How does a small protein grip a surface that combines an open strand edge, whose backbone needs hydrogen-bond partners, with greasy side chains and polar loops? That is the problem posed by this site on an extracellular membrane CFEM domain-containing protein from Aspergillus.

The target sequence, possibly just one domain of the protein, is: MTSPSTSTSTGASAAATCTGNRWILPVQDIACALPASGNYTSIMDQCCPPAAVTTYNDGCDLYCLAQGHSMGELLDCIKANGGTRDVFCGVLLG

Our starting minibinder, 87 residues long, is: DSSPLLIFFVDAADDPEATAARISRIHFEMHRGLGFDEVRIMLVPSPPGVSERDFERFYLRVVRALRRRGVNAEISYQWGRRIVFLQ

This is the structural model for those sequences.
Amino acid sequence: MTSPSTSTSTGASAAATCTGNRWILPVQDIACALPASGNYTSIMDQCCPPAAVTTYNDGCDLYCLAQGHSMGELLDCIKANGGTRDVFCGVLLG
Amino acid sequence: DSSPLLIFFVDAADDPEATAARISRIHFEMHRGLGFDEVRIMLVPSPPGVSERDFERFYLRVVRALRRRGVNAEISYQWGRRIVFLQ
Repeated sequence: MTSPSTSTSTGASAAATCTGNRWILPVQDIACALPASGNYTSIMDQCCPPAAVTTYNDGCDLYCLAQGHSMGELLDCIKANGGTRDVFCGVLLG
Repeated sequence: DSSPLLIFFVDAADDPEATAARISRIHFEMHRGLGFDEVRIMLVPSPPGVSERDFERFYLRVVRALRRRGVNAEISYQWGRRIVFLQ
């Protein structure tokens, strides 16, 4: 008779596991990231080699270093494959 | 549409005008050279150890310099897990 009054409201859809500020890169380096959703894994697998694609942020994001590419080349590949709205990239100024 | 976010790791001990010049060059290369409709800019302090007050002062000087250079992009800074939009 009493449990319903708390914020224990159950039955809500599963809590989104991907909340908070998602614009955080896990490294301070030249790297690009996309959310880990839809076809973005395929885009990163195509564009990132030779760099490894790493999942981070509790499985919510993917990133790779621009290893073997310039940042512009990596971004251009991601753009050509449709990942342009959600991509974020780190830039070092030296 | 296409609107990548570029995250610049910046040192508040550097000259804000020089920082803005480097950011401006990269911003226009992405916007013009790669054909992105809008290129958003976020500054992140590196190295740590600066106070938020001092970083925000540096940030505002960089923003002012970017506006003088014709950069009209959305600009923000990140402090921990917060994003701050400030003119």

Every structure and effect here is computed rather than measured, with outcomes resting on how a structure prediction model rates the interface.

At the start, the binder's first strand pairs with the target, binder L5 and I7 making backbone hydrogen bonds to target V87, C89 and V91. The binder's first helix and the loop after it lie against a target helix that includes M71, L75 and K79. All substitutions are in the binder. Each candidate is built on, and compared with, the best design so far, which we call the template.

We begin with R81L, in a binder loop where the arginine rests against target I24. The candidate scores level with the template, so we keep the arginine. The leucine gives up that packing, while its backbone forms a hydrogen bond to target N21. One modest contact may simply be replacing another.

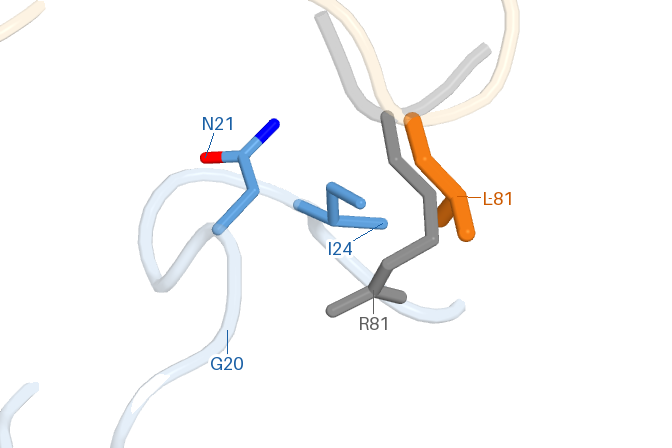
R81L beside target G20, N21 and I24, with the old side chain in gray, the new one in orange and target residues in blue. These views use one predicted model apiece and draw its polar contacts as dashes; some don't hold up in repeat predictions, and the text doesn't count them.

S2G removes a small side chain that sits against target T84 at the start of the first strand. The calculation is indifferent, and the template stays. Glycine only grazes target T84 and R85, and binder R81 picks up a backbone hydrogen bond to target N21. The serine's packing appears to contribute little.

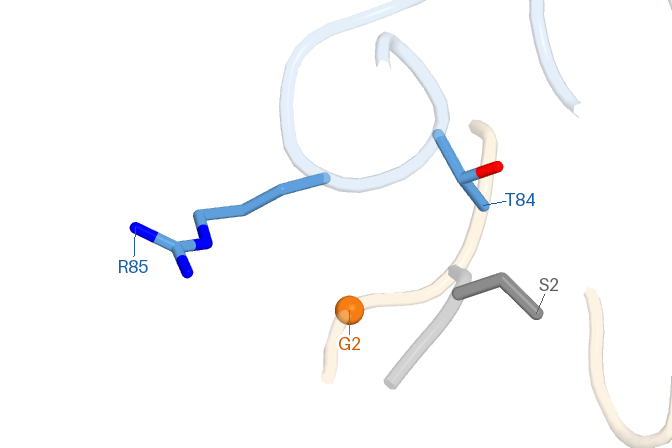
S2G with target T84 and R85.

Now take F8Y+S46N. Binder F8, on the first strand, contacts target V91 and L93, while binder S46, in a loop, hydrogen-bonds to target Q28. Predicted binding is essentially unchanged, and neither substitution is kept. Both new residues preserve the old contacts, with added packing between the asparagine and target Q28 and between binder F9 and target L92. Each replacement probably does much the same job as its predecessor.

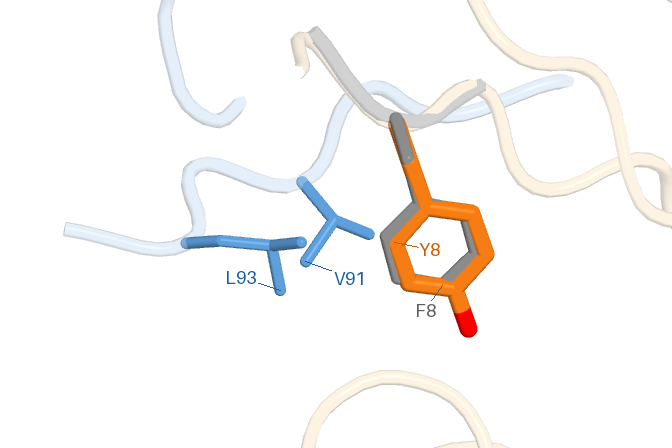
F8Y with target V91 and L93.

Next along the strand is F9G. The phenylalanine lies against target L25 and Q28, and its backbone bonds to that of target V91. This substitution is predicted to destabilize the complex and is dropped. Glycine loses both the packing and the hydrogen bond, hardly reaching target V91 and L93. Removing the ring likely uncovers target surface, and glycine's flexibility may loosen the strand too.

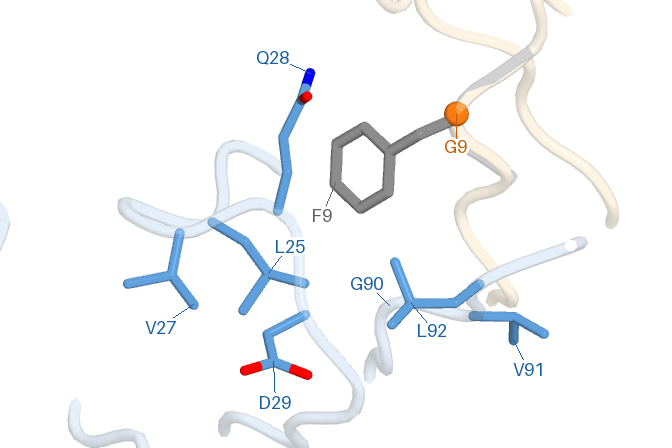
F9G among target residues including L25, Q28, V91 and L92.

R22M takes us to the first helix, where the arginine both leans on target L93 and hydrogen-bonds to its backbone. The prediction is a tie, leaving the template as it is. Methionine retains the packing without the bond. An exposed hydrogen bond competes with water, which may be why this one seems dispensable.

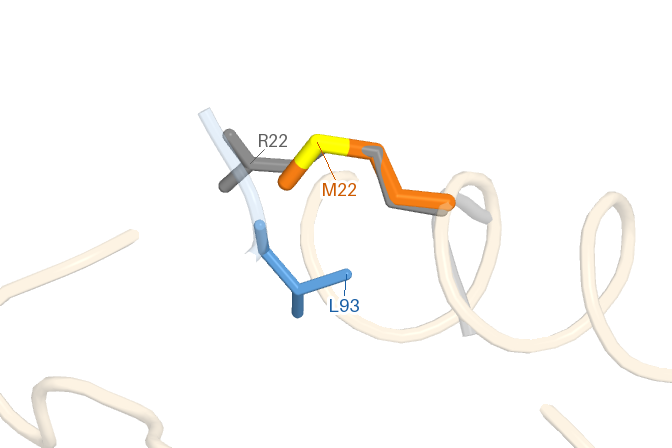
R22M next to target L93.

R22M+R81N replaces two arginines, the one at target L93 and the one at target I24. Together they make no appreciable difference to the calculation, and we set them aside. Methionine again meets target L93, but asparagine only brushes target N21 and I24. Elsewhere, binder M42 gains contact with target W23 and binder F36 leaves target T84. Neither positive charge looks essential.

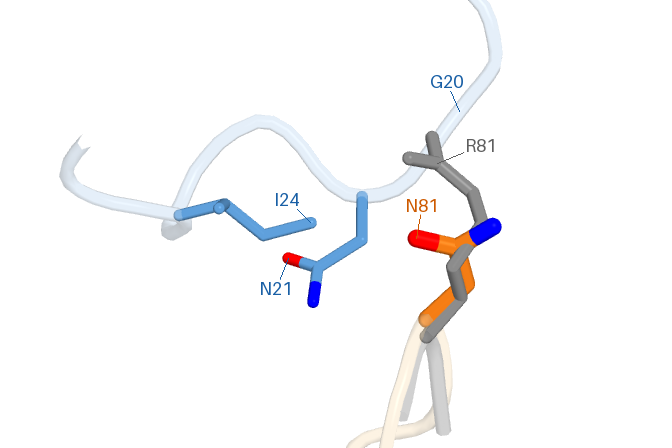
R81N near target G20, N21 and I24.

In F36L+R81M, we change a loop phenylalanine that touches target L75, K79 and T84, along with the arginine on target I24. The pair scores on a par with the template and is not adopted. Leucine still reaches target L75 and K79, methionine spreads over target G20, N21 and I24, and binder P4 now meets target T84 and V87. A smaller hydrophobic residue seems adequate at binder position 36, though the added contacts could mask a cost.

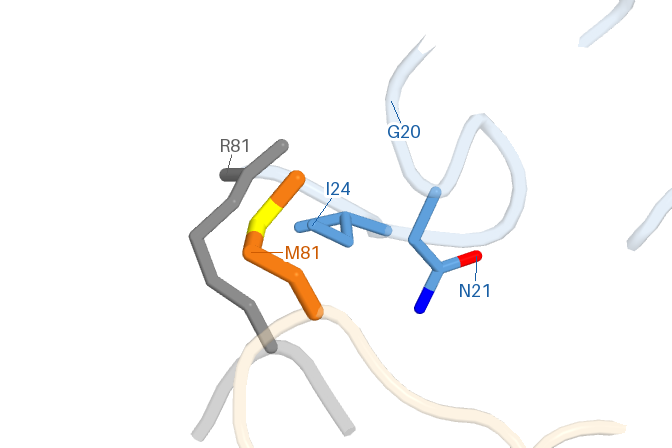
R81M near target G20, N21 and I24.

Consider F9I+I23V. Binder F9 covers target L25 and Q28, and binder I23, in the first helix, touches target L93. The candidate comes out behind in the prediction, so the template stands. The new isoleucine holds on to target Q28 and the backbone bond to target V91 but misses target L25. Valine scarcely reaches target L93, and binder S46 loses its bond to target Q28. Shorter reach is a plausible cause, but we cannot divide the blame between the substitutions.

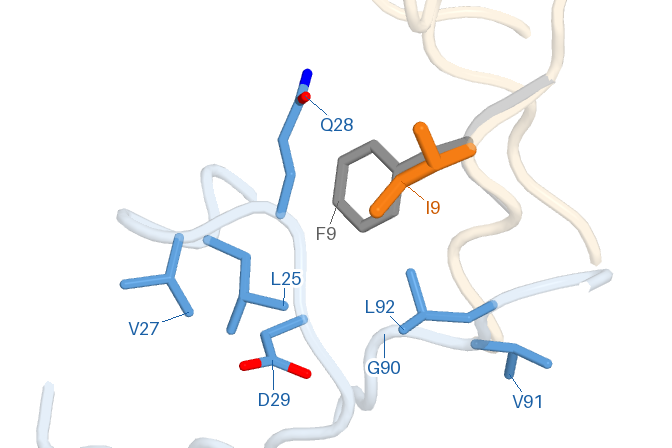
F9I among target residues including L25, Q28 and V91.

S3M lengthens a first-strand residue that has only glancing contact with target T84 and R85. The calculation finds little to choose between the two, and serine stays. Methionine makes a backbone hydrogen bond with target T84, but its side chain finds no clear packing partner. The contacts do not explain why the added bond brings no benefit.

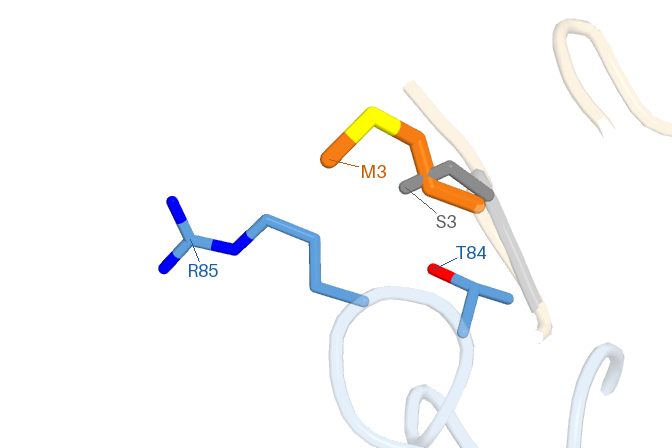
S3M with target T84 and R85.

D1S+F9W changes the terminal aspartate, which forms a salt bridge with target R85, and the strand phenylalanine on target L25 and Q28. This combination is predicted to boost binding, and it becomes the template. The serine has no steady partner in this model. Tryptophan spans target L25, Q28, D29, G90, V91 and L92, although the backbone bond from this position to target V91 is gone. Binder P4 also gains target L75, and binder I26 gains target V91. The broad indole ring is the likelier source of the gain, consistent with the results for glycine and isoleucine, but it is not tested alone.

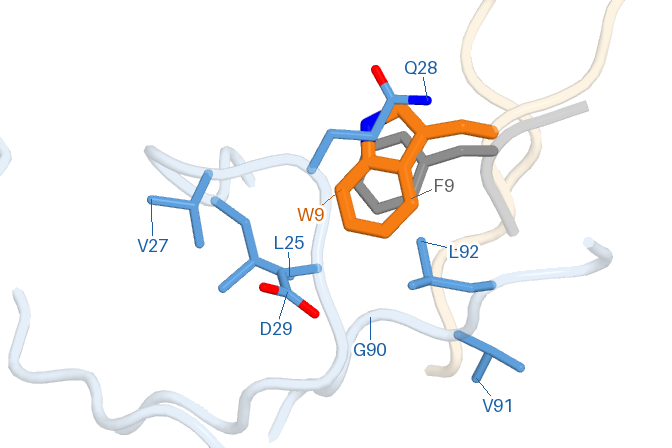
F9W among target L25, V27, Q28, D29, G90, V91 and L92.

On this template we try I7G+F36D. Binder I7 sits on the first strand against target L25 and F88, and binder F36 rests on target L75 and K79. The calculation disfavors the pair, and both are discarded. Glycine keeps the backbone bonds to target C89 and V91 but none of the packing, while aspartate makes no lasting contact. Strand pairing apparently cannot make up for stripping two hydrophobic contacts, though either loss could dominate.

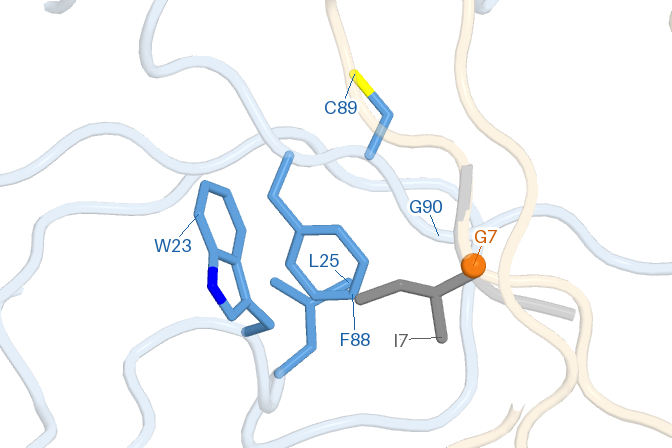
I7G with target W23, L25, F88, C89 and G90.

R81N now appears alone, replacing an arginine that in this template touches target I24 and makes a backbone hydrogen bond to target N21. The predicted effect is negligible, and the template is unchanged. Asparagine only skims both residues, suggesting that these loop contacts carry little weight.

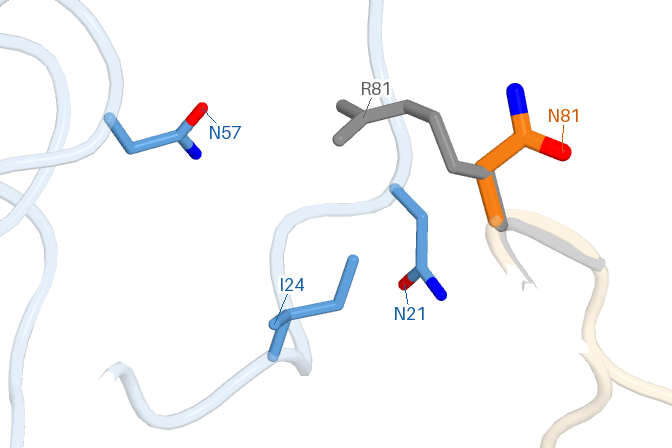
R81N with target N21, I24 and N57.

R81M starts from those same contacts with target N21 and I24. It draws even in the prediction and is not carried forward. Methionine preserves the packing on target I24 and loses the hydrogen bond. This position seems about equally content with charged, polar and nonpolar side chains.

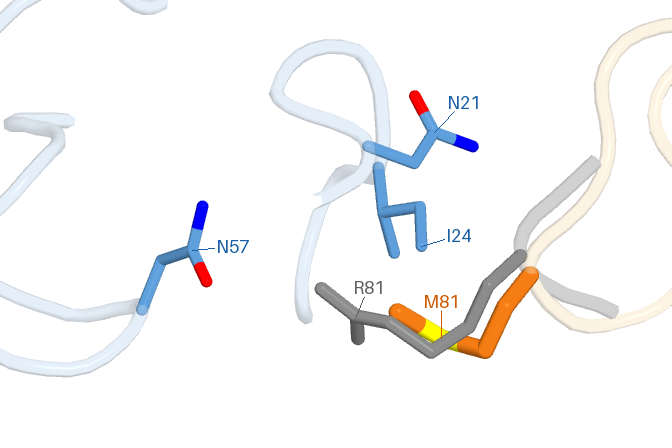
R81M with target N21, I24 and N57.

F8I+G35Q alters the strand ring lying on target V91 and L93, plus a loop glycine just within reach of target K79. The candidate scores below the template, and we leave it. Isoleucine touches the same two residues, glutamine's backbone bonds to target K79, and binder W9 gains backbone bonds to target V91 and L93. However, binder L6 and I26 both lose contact with target V91, and binder W9 with target D29. Poorer packing may outweigh the extra bonds, or the loop may need glycine's flexibility.

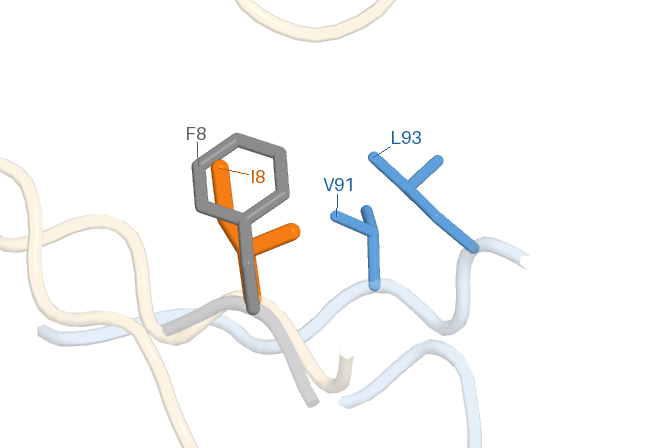
F8I with target V91 and L93.

On the second strand, M42L replaces a methionine that leans against target W23. Computed binding holds steady, and we retain methionine. Leucine almost loses touch with the tryptophan, while binder I7 adds packing on target C89. The methionine's contact is probably secondary.

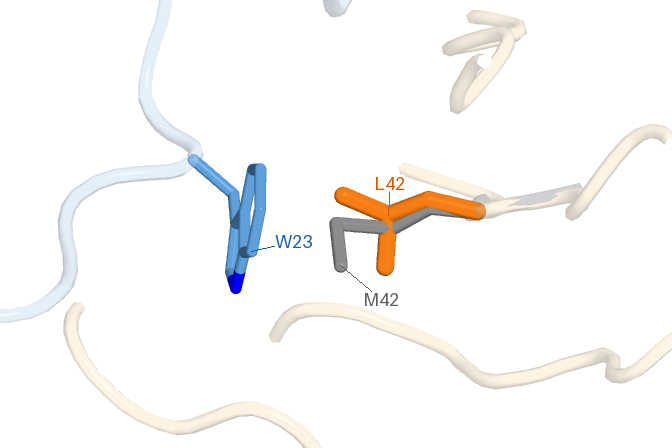
M42L beside target W23.

I7Y returns us to the first strand, where isoleucine contacts target L25 and F88. The substitution is predicted to diminish binding and is not kept. Tyrosine maintains the backbone bonds but lies against target I24 and L25, away from target F88. Both substitutions tried here lose that contact, which suggests that a compact, branched side chain fits this hydrophobic spot better than a long ring with a polar tip.

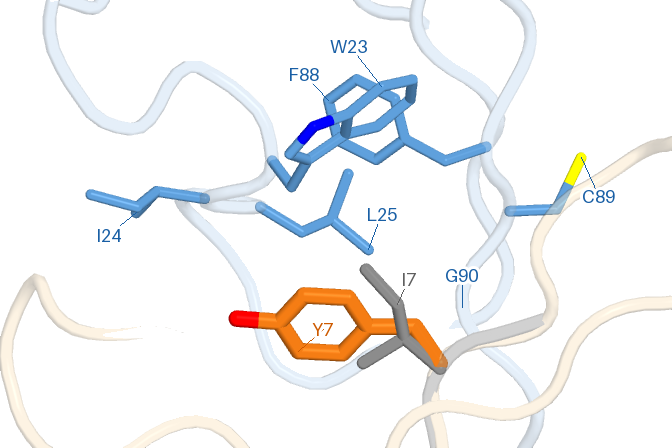
I7Y among target residues including I24, L25 and F88.

P4L changes a proline earlier in that strand, which touches target L75. The candidate comes out far ahead in the prediction and becomes the template. Leucine contacts both target L75 and V87. Binder F36 also reaches target V87 and binder G35 makes a backbone bond to target K79, while binder L6 loses target M71. This single substitution earns the credit, probably by filling out a hydrophobic cluster beside the target helix. Relieving proline's backbone constraint may also help the strand settle.

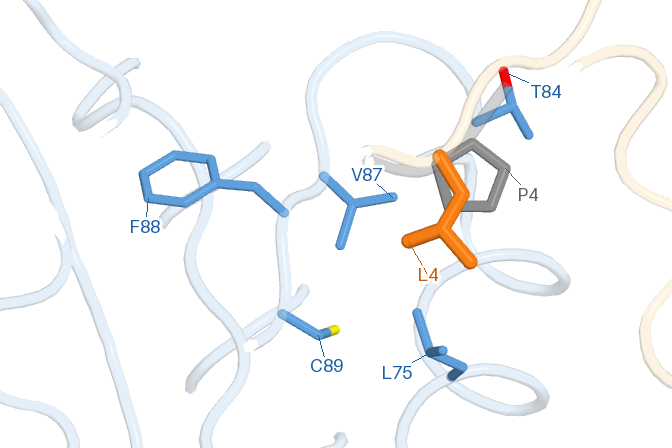
P4L with target L75, T84, V87, F88 and C89.

I26V+L34F modifies the first helix, where binder I26 touches target V91, and binder L34 meets target G72 and L75 and makes a backbone bond to target K79. The calculation rates the pair about equal to the template, which we keep. Those contacts persist and phenylalanine adds target D76, but binder L6 loses target V91 and binder G35 loses its bond to target K79. Gains and losses may cancel.

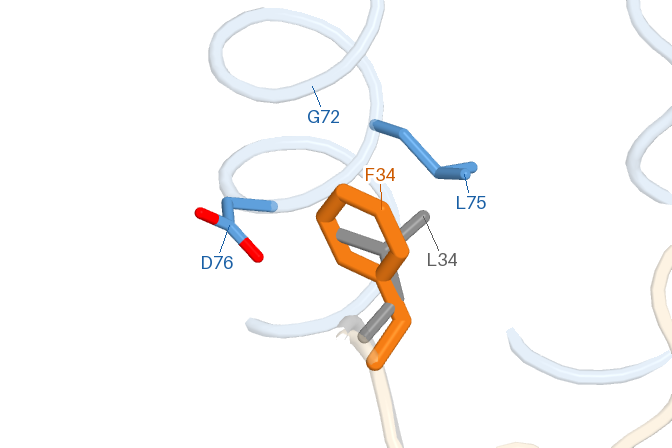
L34F with target G72, L75 and D76.

The best design overall is therefore D1S+P4L+F9W, which scores far above the start and has a confidently predicted interface.

Its sequence is: SSSLLLIFWVDAADDPEATAARISRIHFEMHRGLGFDEVRIMLVPSPPGVSERDFERFYLRVVRALRRRGVNAEISYQWGRRIVFLQ

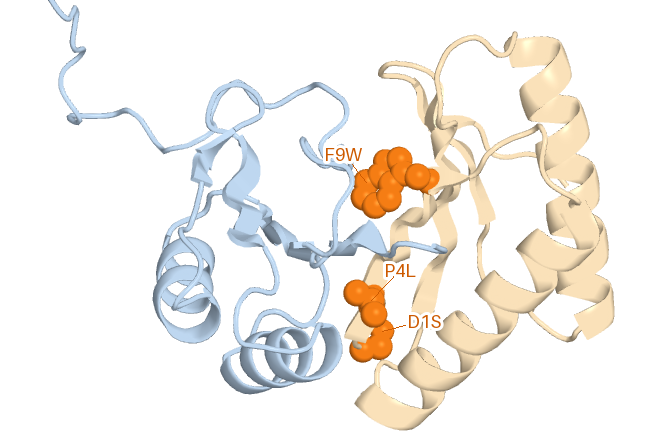
The whole final complex, with the target in pale blue, the binder in pale orange and the side chains changed by D1S+P4L+F9W as orange spheres.

So what does this target want? The predictions favor a binder strand that pairs with target V87, C89 and V91 through binder positions 5 and 7, and whose side chains cover the surrounding hydrophobic surface. The clearest preference is for leucine over proline at binder position 4, against target L75 and V87. They also favor isoleucine at binder position 7, against target L25 and F88, and a large aromatic at binder position 9, where tryptophan reaches from target L25 to L92. With less certainty, because the substitutions come in pairs, they favor an aromatic at binder position 8, over target V91 and L93, and a hydrophobic residue at binder position 36, against target L75 and K79.

Binder positions 2, 3, 22, 42 and 81 tolerate the substitutions tried, and the starting salt bridge to target R85 appears expendable. What the predictions discourage is glycine in the middle of the paired strand, a smaller side chain at binder position 9, tyrosine at 7 and possibly aspartate at 36. Extra hydrogen bonds are no reliable route to stronger predicted binding here, especially when they come at the cost of close nonpolar packing.